# Mutating an antibody Fv against a MazG family protein

The target was a MazG nucleotide pyrophosphohydrolase family protein from Rhizobiaceae.

Target sequence: MSTISLRDLAAPECEALLEKLALTLERNADWAATEGDDELEALMRVVGSGILSVAHDLAAADIFLVEDVAARAVSLITTFHVKYPHYPIGPNLH

Starting Fv, numbered sequentially along each chain: VH: QITLKESGPTLVKPTQTLTLTCTVSGFSVSDRFVHWIRQPPGKALEWLGVIFDTGRASYNAAFMSRLTITKDNSKNQVVLTMNNMDPVDTATYYCARLLGGGSRAYYWGQGTLVTVSS VL: DIQMTQSPSSLSASVGDRVTITCKASQDIDAFLAWYQQKPGKAPKLLIYDATNRDTGVPDRFSGSGYGTDFTFTISSLQPEDIATYFCQQYDDVPFTFGQGTKLEIK

Co-folded model of the target and the binder:
Amino acid sequence: MSTISLRDLAAPECEALLEKLALTLERNADWAATEGDDELEALMRVVGSGILSVAHDLAAADIFLVEDVAARAVSLITTFHVKYPHYPIGPNLH
Amino acid sequence: QITLKESGPTLVKPTQTLTLTCTVSGFSVSDRFVHWIRQPPGKALEWLGVIFDTGRASYNAAFMSRLTITKDNSKNQVVLTMNNMDPVDTATYYCARLLGGGSRAYYWGQGTLVTVSS
Amino acid sequence: DIQMTQSPSSLSASVGDRVTITCKASQDIDAFLAWYQQKPGKAPKLLIYDATNRDTGVPDRFSGSGYGTDFTFTISSLQPEDIATYFCQQYDDVPFTFGQGTKLEIK
């Protein structure tokens, strides 16, 4: 799994990327709900809310926290696509 | 049963500020994202922005200098404010919960027509 | 921003005809494309999501296909109640963007 390097992005670019991850998690959580997968739905929404909290307070965030929540989001999106491989893939992150 | 309903003035004079309220039922705006979209008469829909569960908004760059989206979690309402209205801003304004992945993730308000003229 | 170019802008057809509308995206959007029907004075109604999936309750005559940049919407046998404007929307990236619409009339 590719992990995006957030330390190479300016703050506005980092915020936009984290927001895109959150929008992807929201989209995937809505799909999990249609499959009746309540546990994965809830987890994706919680992680999405967590990444947005970091994105919307980047000045206060430790870079390692930012990278950790992004990595958790990517890992969860990967888990979702393994479970639902027919659903379109979200953002391409390295 | 999820509903979104836009309310506010239907006539605004040039240079005035538009304020529209989206009243949401069936989900909490503290838990979900709400989008604003507009449609000028006879033209394509334009996405204006989204407000996240955190209360922060992300805007379409074409509008961000004049546009503010806020929310009131206790009233379950989202508010759009657009400054310096011009006749070209005449449109039907919608609040919506847009596509996630299936019909349950998609709901549009009925829309409200806002006319900007002298 | 991702531009959505839709064609044709207007279309006149008879009941029973096959109707085809296309959208092209200015960059690859995978399958993150929806097709809407909109009647005058009404909010858009979702017909197709994720390029190919019919929304609940949408008749079988409506279908979508495509992937990447080129997408097609088809009404297999046009009915009188299908008079509307149809348009696509990409939701791969913000700002979400929409086709300019195809106004469908019945002869």

Every structure and binding effect described here came from computational prediction, not from a laboratory experiment.

## Step 1: heavy-chain G100E/G101L

What heavy-chain G100E/G101L produced was much weaker predicted binding than the starting template. Both CDR-H3 glycines had lightly brushed the target around Arg27, Asp30 and Tyr87. With glutamate and leucine there, the antibody could not be placed reliably, perhaps because the loop lacked room for them. The template stayed unchanged.

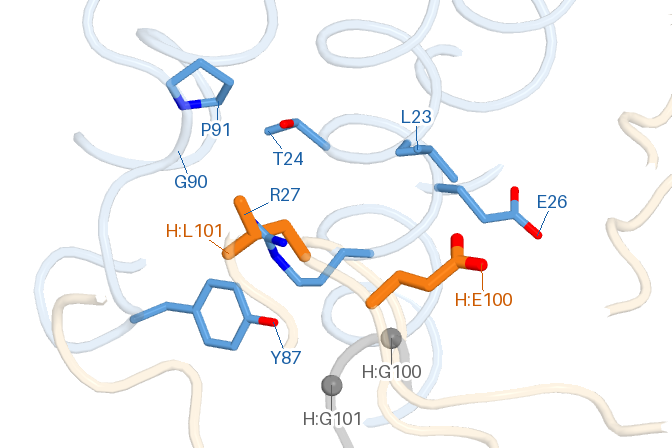
Heavy-chain G100E/G101L laid onto the template's pose, with old side chains gray, new ones orange, and target residues including Arg27 and Tyr87 blue. Here and below, any dashes link polar atoms that lie close in one sampled model; the text goes by what most predictions agree on, which may be fewer bonds.

## Step 2: light-chain D93Q

The light-chain D93Q variant showed essentially unchanged predicted binding. Aspartate and glutamine both rested against target Lys20, suggesting that this CDR-L3 contact did not depend on a negative charge. The mutation was not kept.

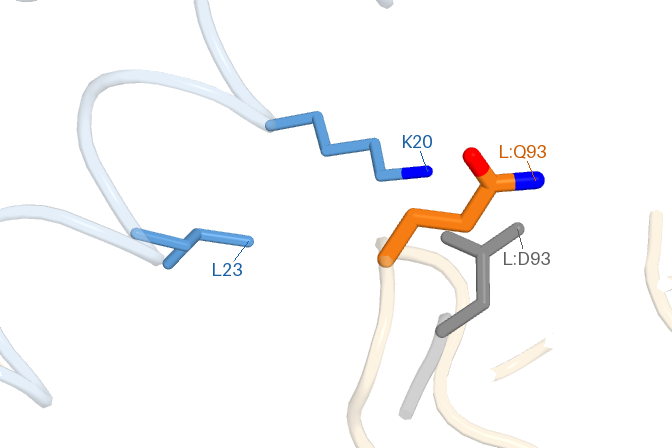
Light-chain D93Q beside target Lys20 and Leu23.

## Step 3: heavy-chain R56H and light-chain D92E

For this binder, heavy-chain R56H with light-chain D92E helped predicted binding. In CDR-H2, arginine had simply leaned on target His56. Histidine, whose compact ring can donate and accept hydrogen bonds, formed them with target Glu15, Glu19 and His56 and also packed against Ala55.

In CDR-L3, aspartate had only grazed target Lys20, whereas the longer glutamate reached it in a salt bridge. Elsewhere, heavy-chain Ser58 gained a hydrogen bond to target Glu19, and light-chain Val94 met target Leu23. Either mutation could have driven the gain, and both entered the template.

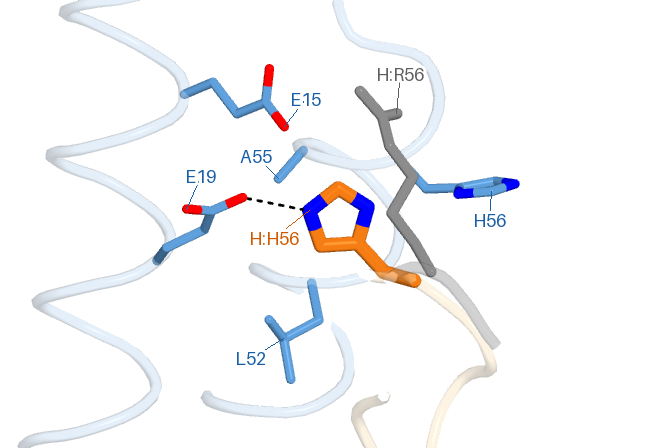
Heavy-chain R56H among target Glu15, Glu19, Ala55 and His56.

## Step 4: heavy-chain F52Y/H56S

Heavy-chain F52Y/H56S left modelled binding about where it was. Tyrosine kept phenylalanine's contact with target Leu52 but traded Glu19 and Leu23 for His56. Serine lost the target glutamates yet still hydrogen-bonded to target His56. A new salt bridge between heavy-chain Arg32 and target Glu41 may have offset the losses. Neither mutation was adopted.

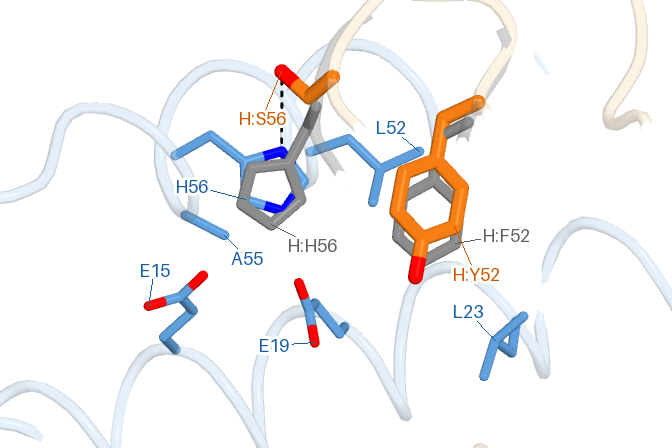
Heavy-chain F52Y/H56S with target Glu19, Leu23, Leu52 and His56.

## Step 5: heavy-chain S58T and light-chain F32N

The variant with heavy-chain S58T and light-chain F32N showed much poorer predicted binding and was dropped. Threonine preserved the hydrogen bond to target Glu19. In CDR-L1, asparagine hydrogen-bonded to target Arg27 but gave up phenylalanine's packing against Arg27 and Pro88. Losing that broad ring seemed the likelier cause, although the pairing left this open.

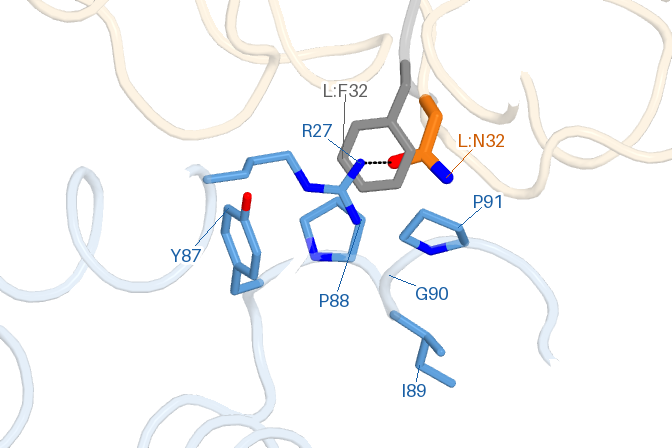
Light-chain F32N near target Arg27, Tyr87 and Pro88.

## Step 6: heavy-chain R32W and light-chain F32D

Heavy-chain R32W with light-chain F32D severely hindered predicted binding, and the template stood. Tryptophan removed a positive charge near target Arg45, while aspartate replaced the ring lying against target Arg27 and Pro88. No dependable bound structure emerged, so the contacts could not show which mutation was responsible.

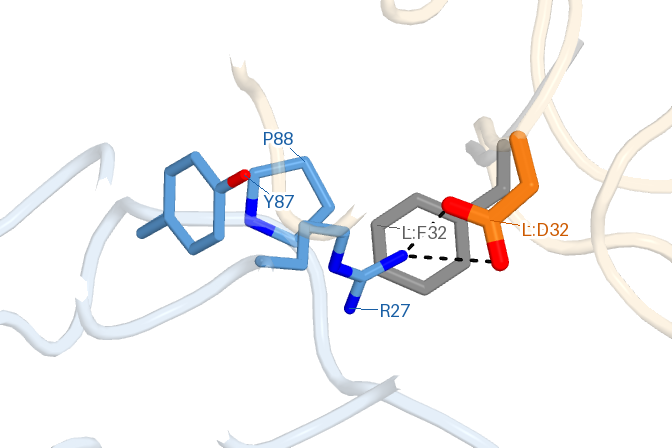
Light-chain F32D with target Arg27, Tyr87 and Pro88.

## Step 7: heavy-chain D53T and light-chain D30Y

What heavy-chain D53T and light-chain D30Y produced was largely unaltered computed binding. Threonine lost aspartate's hydrogen bond to target Ser49, and heavy-chain His56 let go of target Glu19. Tyrosine reached target Gly90 and Pro91 from a position that had lacked any consistent contact. Gains and losses may have cancelled, and neither mutation was retained.

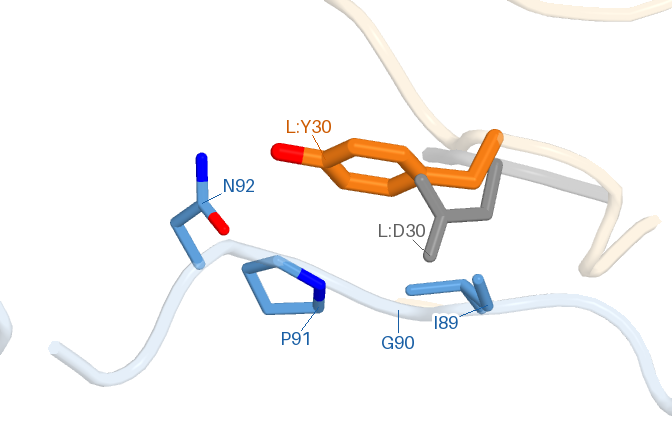
Light-chain D30Y beside target Gly90 and Pro91.

## Step 8: heavy-chain F52L and light-chain F32D

The variant combining heavy-chain F52L and light-chain F32D showed far poorer predicted binding and was discarded. The heavy-chain ring had covered target Glu19, Leu23 and Leu52, and the light-chain ring target Arg27 and Pro88. Without them the binding orientation became uncertain, plausibly because both chains had lost aromatic packing at once.

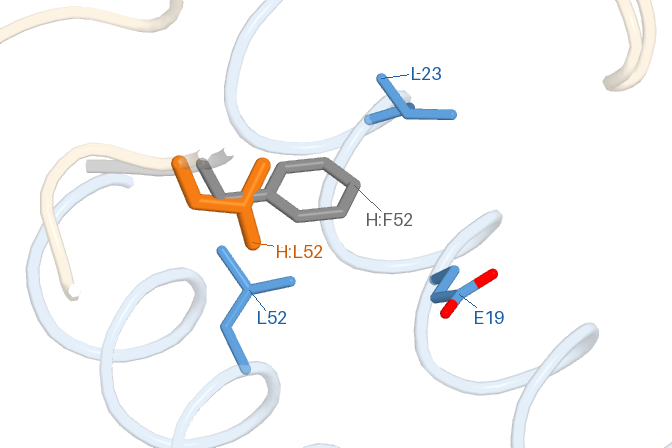
Heavy-chain F52L laid onto the template's pose, with target Glu19, Leu23 and Leu52.

## Step 9: heavy-chain G101A and light-chain E92W

Heavy-chain G101A with light-chain E92W hindered modelled binding. Alanine settled against target Trp31, which glycine had only skimmed. Tryptophan forfeited the salt bridge to target Lys20 and hardly reached Arg27. Light-chain Asp93 took over the bridge, so the contacts did not fully explain the decline. Both mutations were set aside.

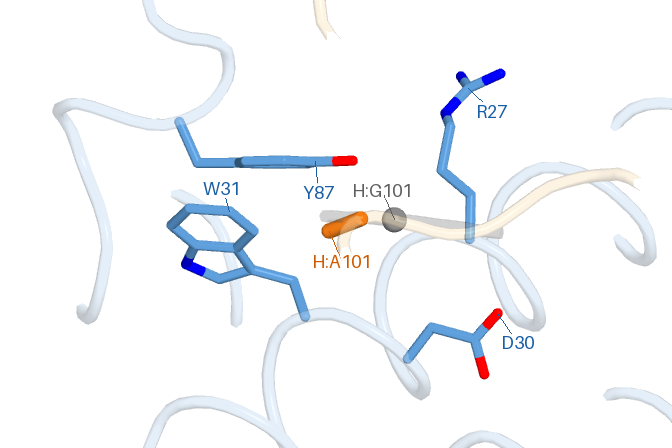
Heavy-chain G101A near target Asp30, Trp31 and Tyr87.

## Step 10: heavy-chain G55Q

Heavy-chain G55Q produced no clear change in predicted binding and was not carried forward. Like glycine, glutamine made only glancing contact with target His56, suggesting that this CDR-H2 position had spare room but little to grip.

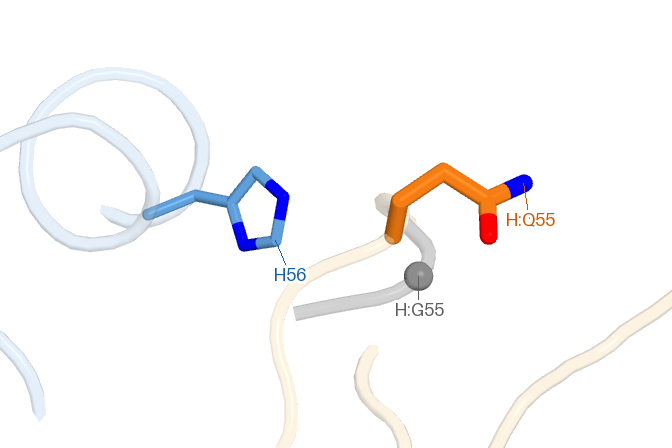
Heavy-chain G55Q beside target His56.

## Step 11: heavy-chain T54L/G100R

The heavy-chain T54L/G100R variant showed much poorer computed binding and was rejected. Leucine kept threonine's contact with target Ser49 but lost Leu52. Arginine hydrogen-bonded to target Tyr87, yet pressed its positive charge against target Arg27. That repulsion may have contributed, as may the looser packing of heavy-chain His56.

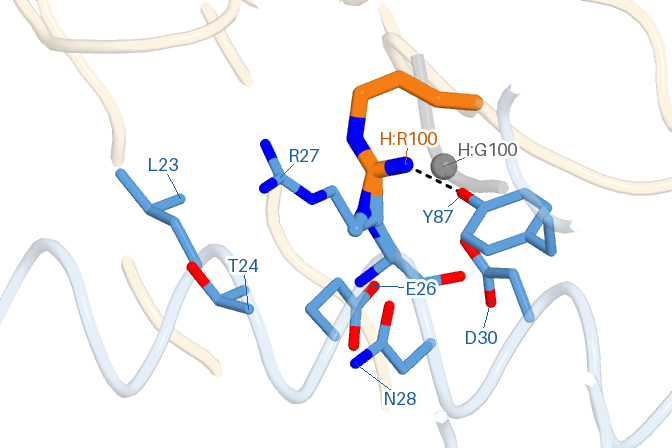
Heavy-chain G100R with target Arg27, Asp30 and Tyr87.

## Step 12: light-chain D50F

For this binder, light-chain D50F hindered predicted binding. The CDR-L2 aspartate had scarcely met target Tyr87, while phenylalanine packed against both Trp31 and Tyr87. However, the antibody shifted on the target, suggesting that the ring fitted only by disturbing the wider interface. The template kept its aspartate.

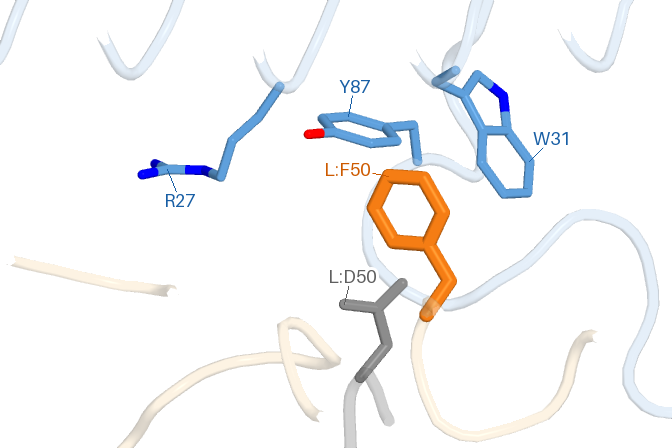
Light-chain D50F near target Trp31 and Tyr87.

## Step 13: heavy-chain H56L

What heavy-chain H56L produced was far weaker predicted binding. Leucine still touched target Glu19 and His56, but its hydrocarbon side chain could not replace histidine's hydrogen bonds to them or to Glu15. This polar patch apparently needed more than packing, and histidine stayed.

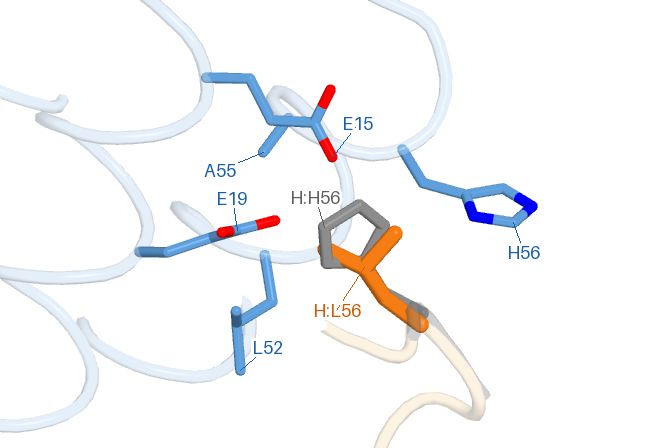
Heavy-chain H56L among target Glu15, Glu19 and His56.

## Step 14: heavy-chain H56K

The heavy-chain H56K variant showed poorer modelled binding and was not kept. Lysine formed a salt bridge with target Glu15 but lost the hydrogen bonds to target Glu19 and His56, although heavy-chain Thr54 picked up the latter. Complementary charge seemed only a partial substitute for histidine's geometry.

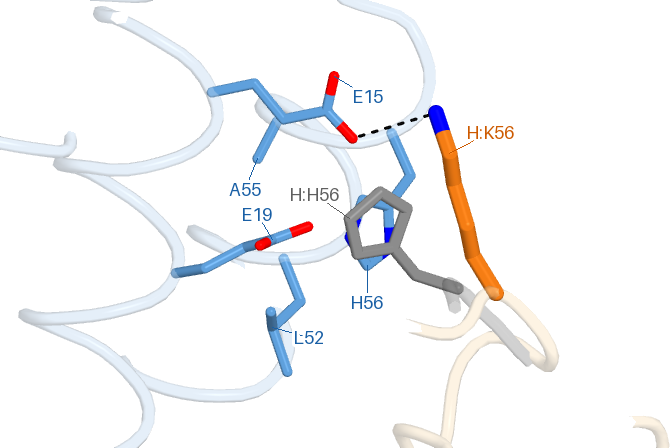
Heavy-chain H56K with target Glu15, Glu19 and His56.

## Step 15: light-chain V94I

Light-chain V94I helped predicted binding and joined the template. Both side chains sat against target Leu23, and isoleucine's extra carbon probably filled this hydrophobic contact more snugly. Elsewhere, heavy-chain Arg32 gained packing against target Arg45, as did light-chain Asp50 against target Pro88.

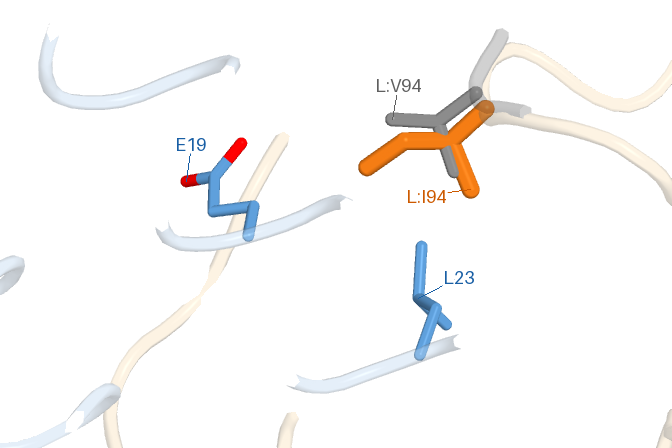
Light-chain V94I beside target Glu19 and Leu23.

## Step 16: heavy-chain H56L

On the updated template, heavy-chain H56L again produced much weaker predicted binding and was dropped. The hydrogen bonds to target Glu15, Glu19 and His56 vanished, leaving leucine against target His56 alone, and heavy-chain Phe52 lost target Leu23. The repeat reinforced the case for a polar side chain here.

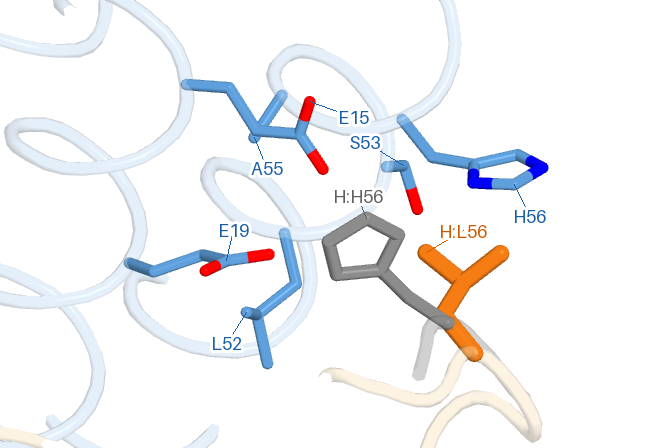
Heavy-chain H56L near target Glu15, Glu19, Ala55 and His56.

## Step 17: light-chain F32V/N53Q

The light-chain F32V/N53Q variant showed poorer computed binding, so the template stood. Phenylalanine had spanned target Arg27, Tyr87 and Pro88, whereas the smaller valine reached only Arg27. Light-chain position 53 made no lasting target contact with either side chain, making the missing ring the more plausible cause.

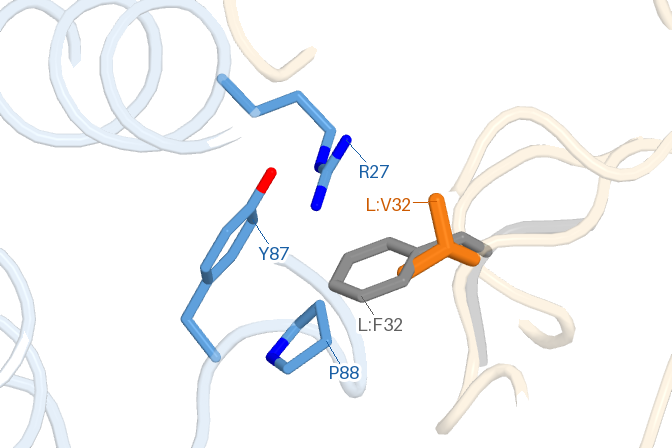
Light-chain F32V with target Arg27, Tyr87 and Pro88.

## Step 18: heavy-chain L99S and light-chain Y91E

Heavy-chain L99S with light-chain Y91E helped predicted binding, and both were kept. Serine exchanged leucine's packing against target Glu26 for a hydrogen bond to Asp30, plausibly a better match for that acidic surface. Glutamate preserved tyrosine's backbone hydrogen bond to target Arg27 and may have offered a favorable charge nearby.

Heavy-chain Gly101 also gained a backbone-to-backbone hydrogen bond with target Trp31, and light-chain Asp50 hydrogen-bonded to target Tyr87. The smaller side chains may have let the loops settle closer, but their effects were not separated.

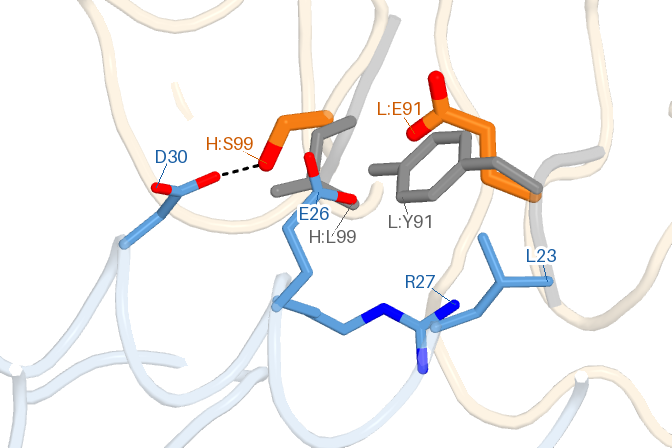
Heavy-chain L99S and light-chain Y91E with target Glu26, Arg27 and Asp30.

## The resulting design

The best design carried heavy-chain R56H/L99S and light-chain Y91E/D92E/V94I. It was predicted to bind far better than the starting Fv, with a confidently modelled interface.

Final sequence: VH: QITLKESGPTLVKPTQTLTLTCTVSGFSVSDRFVHWIRQPPGKALEWLGVIFDTGHASYNAAFMSRLTITKDNSKNQVVLTMNNMDPVDTATYYCARLSGGGSRAYYWGQGTLVTVSS VL: DIQMTQSPSSLSASVGDRVTITCKASQDIDAFLAWYQQKPGKAPKLLIYDATNRDTGVPDRFSGSGYGTDFTFTISSLQPEDIATYFCQQEEDIPFTFGQGTKLEIK

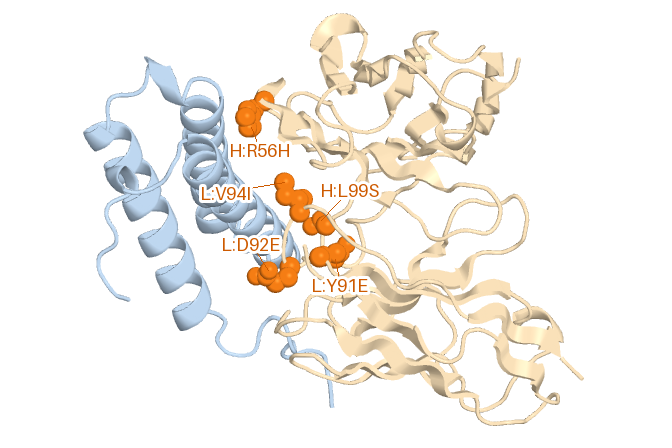
The whole final complex, with the target pale blue, the binder pale orange, and side chains that differ from the start as orange spheres.

## What this target wants from a binder

On the heavy chain, the predictions favored histidine at position 56, hydrogen-bonding to target Glu15, Glu19 and His56. Leucine and lysine fell short, while serine, which kept the bond to target His56, was tolerated alongside F52Y. Heavy-chain Phe33 and Phe52 covered target Leu23 and Leu52. In CDR-H3, the favored arrangement was a small polar Ser99 facing target Asp30, followed by glycines at 100 and 101.

On the light chain, they favored an aromatic ring at position 32 against target Arg27, Tyr87 and Pro88, and isoleucine at 94 against target Leu23. Glutamates at 91 and 92 appeared to suit target Arg27 and Lys20, though each arrived with another mutation.

The predictions argued against a bulky ring at light-chain position 50, even though it added packing. Every variant that replaced light-chain Phe32 or heavy-chain Gly100 or Gly101 also fared worse. Those mutations always came in pairs, but the pattern favored keeping that ring and leaving the glycines alone.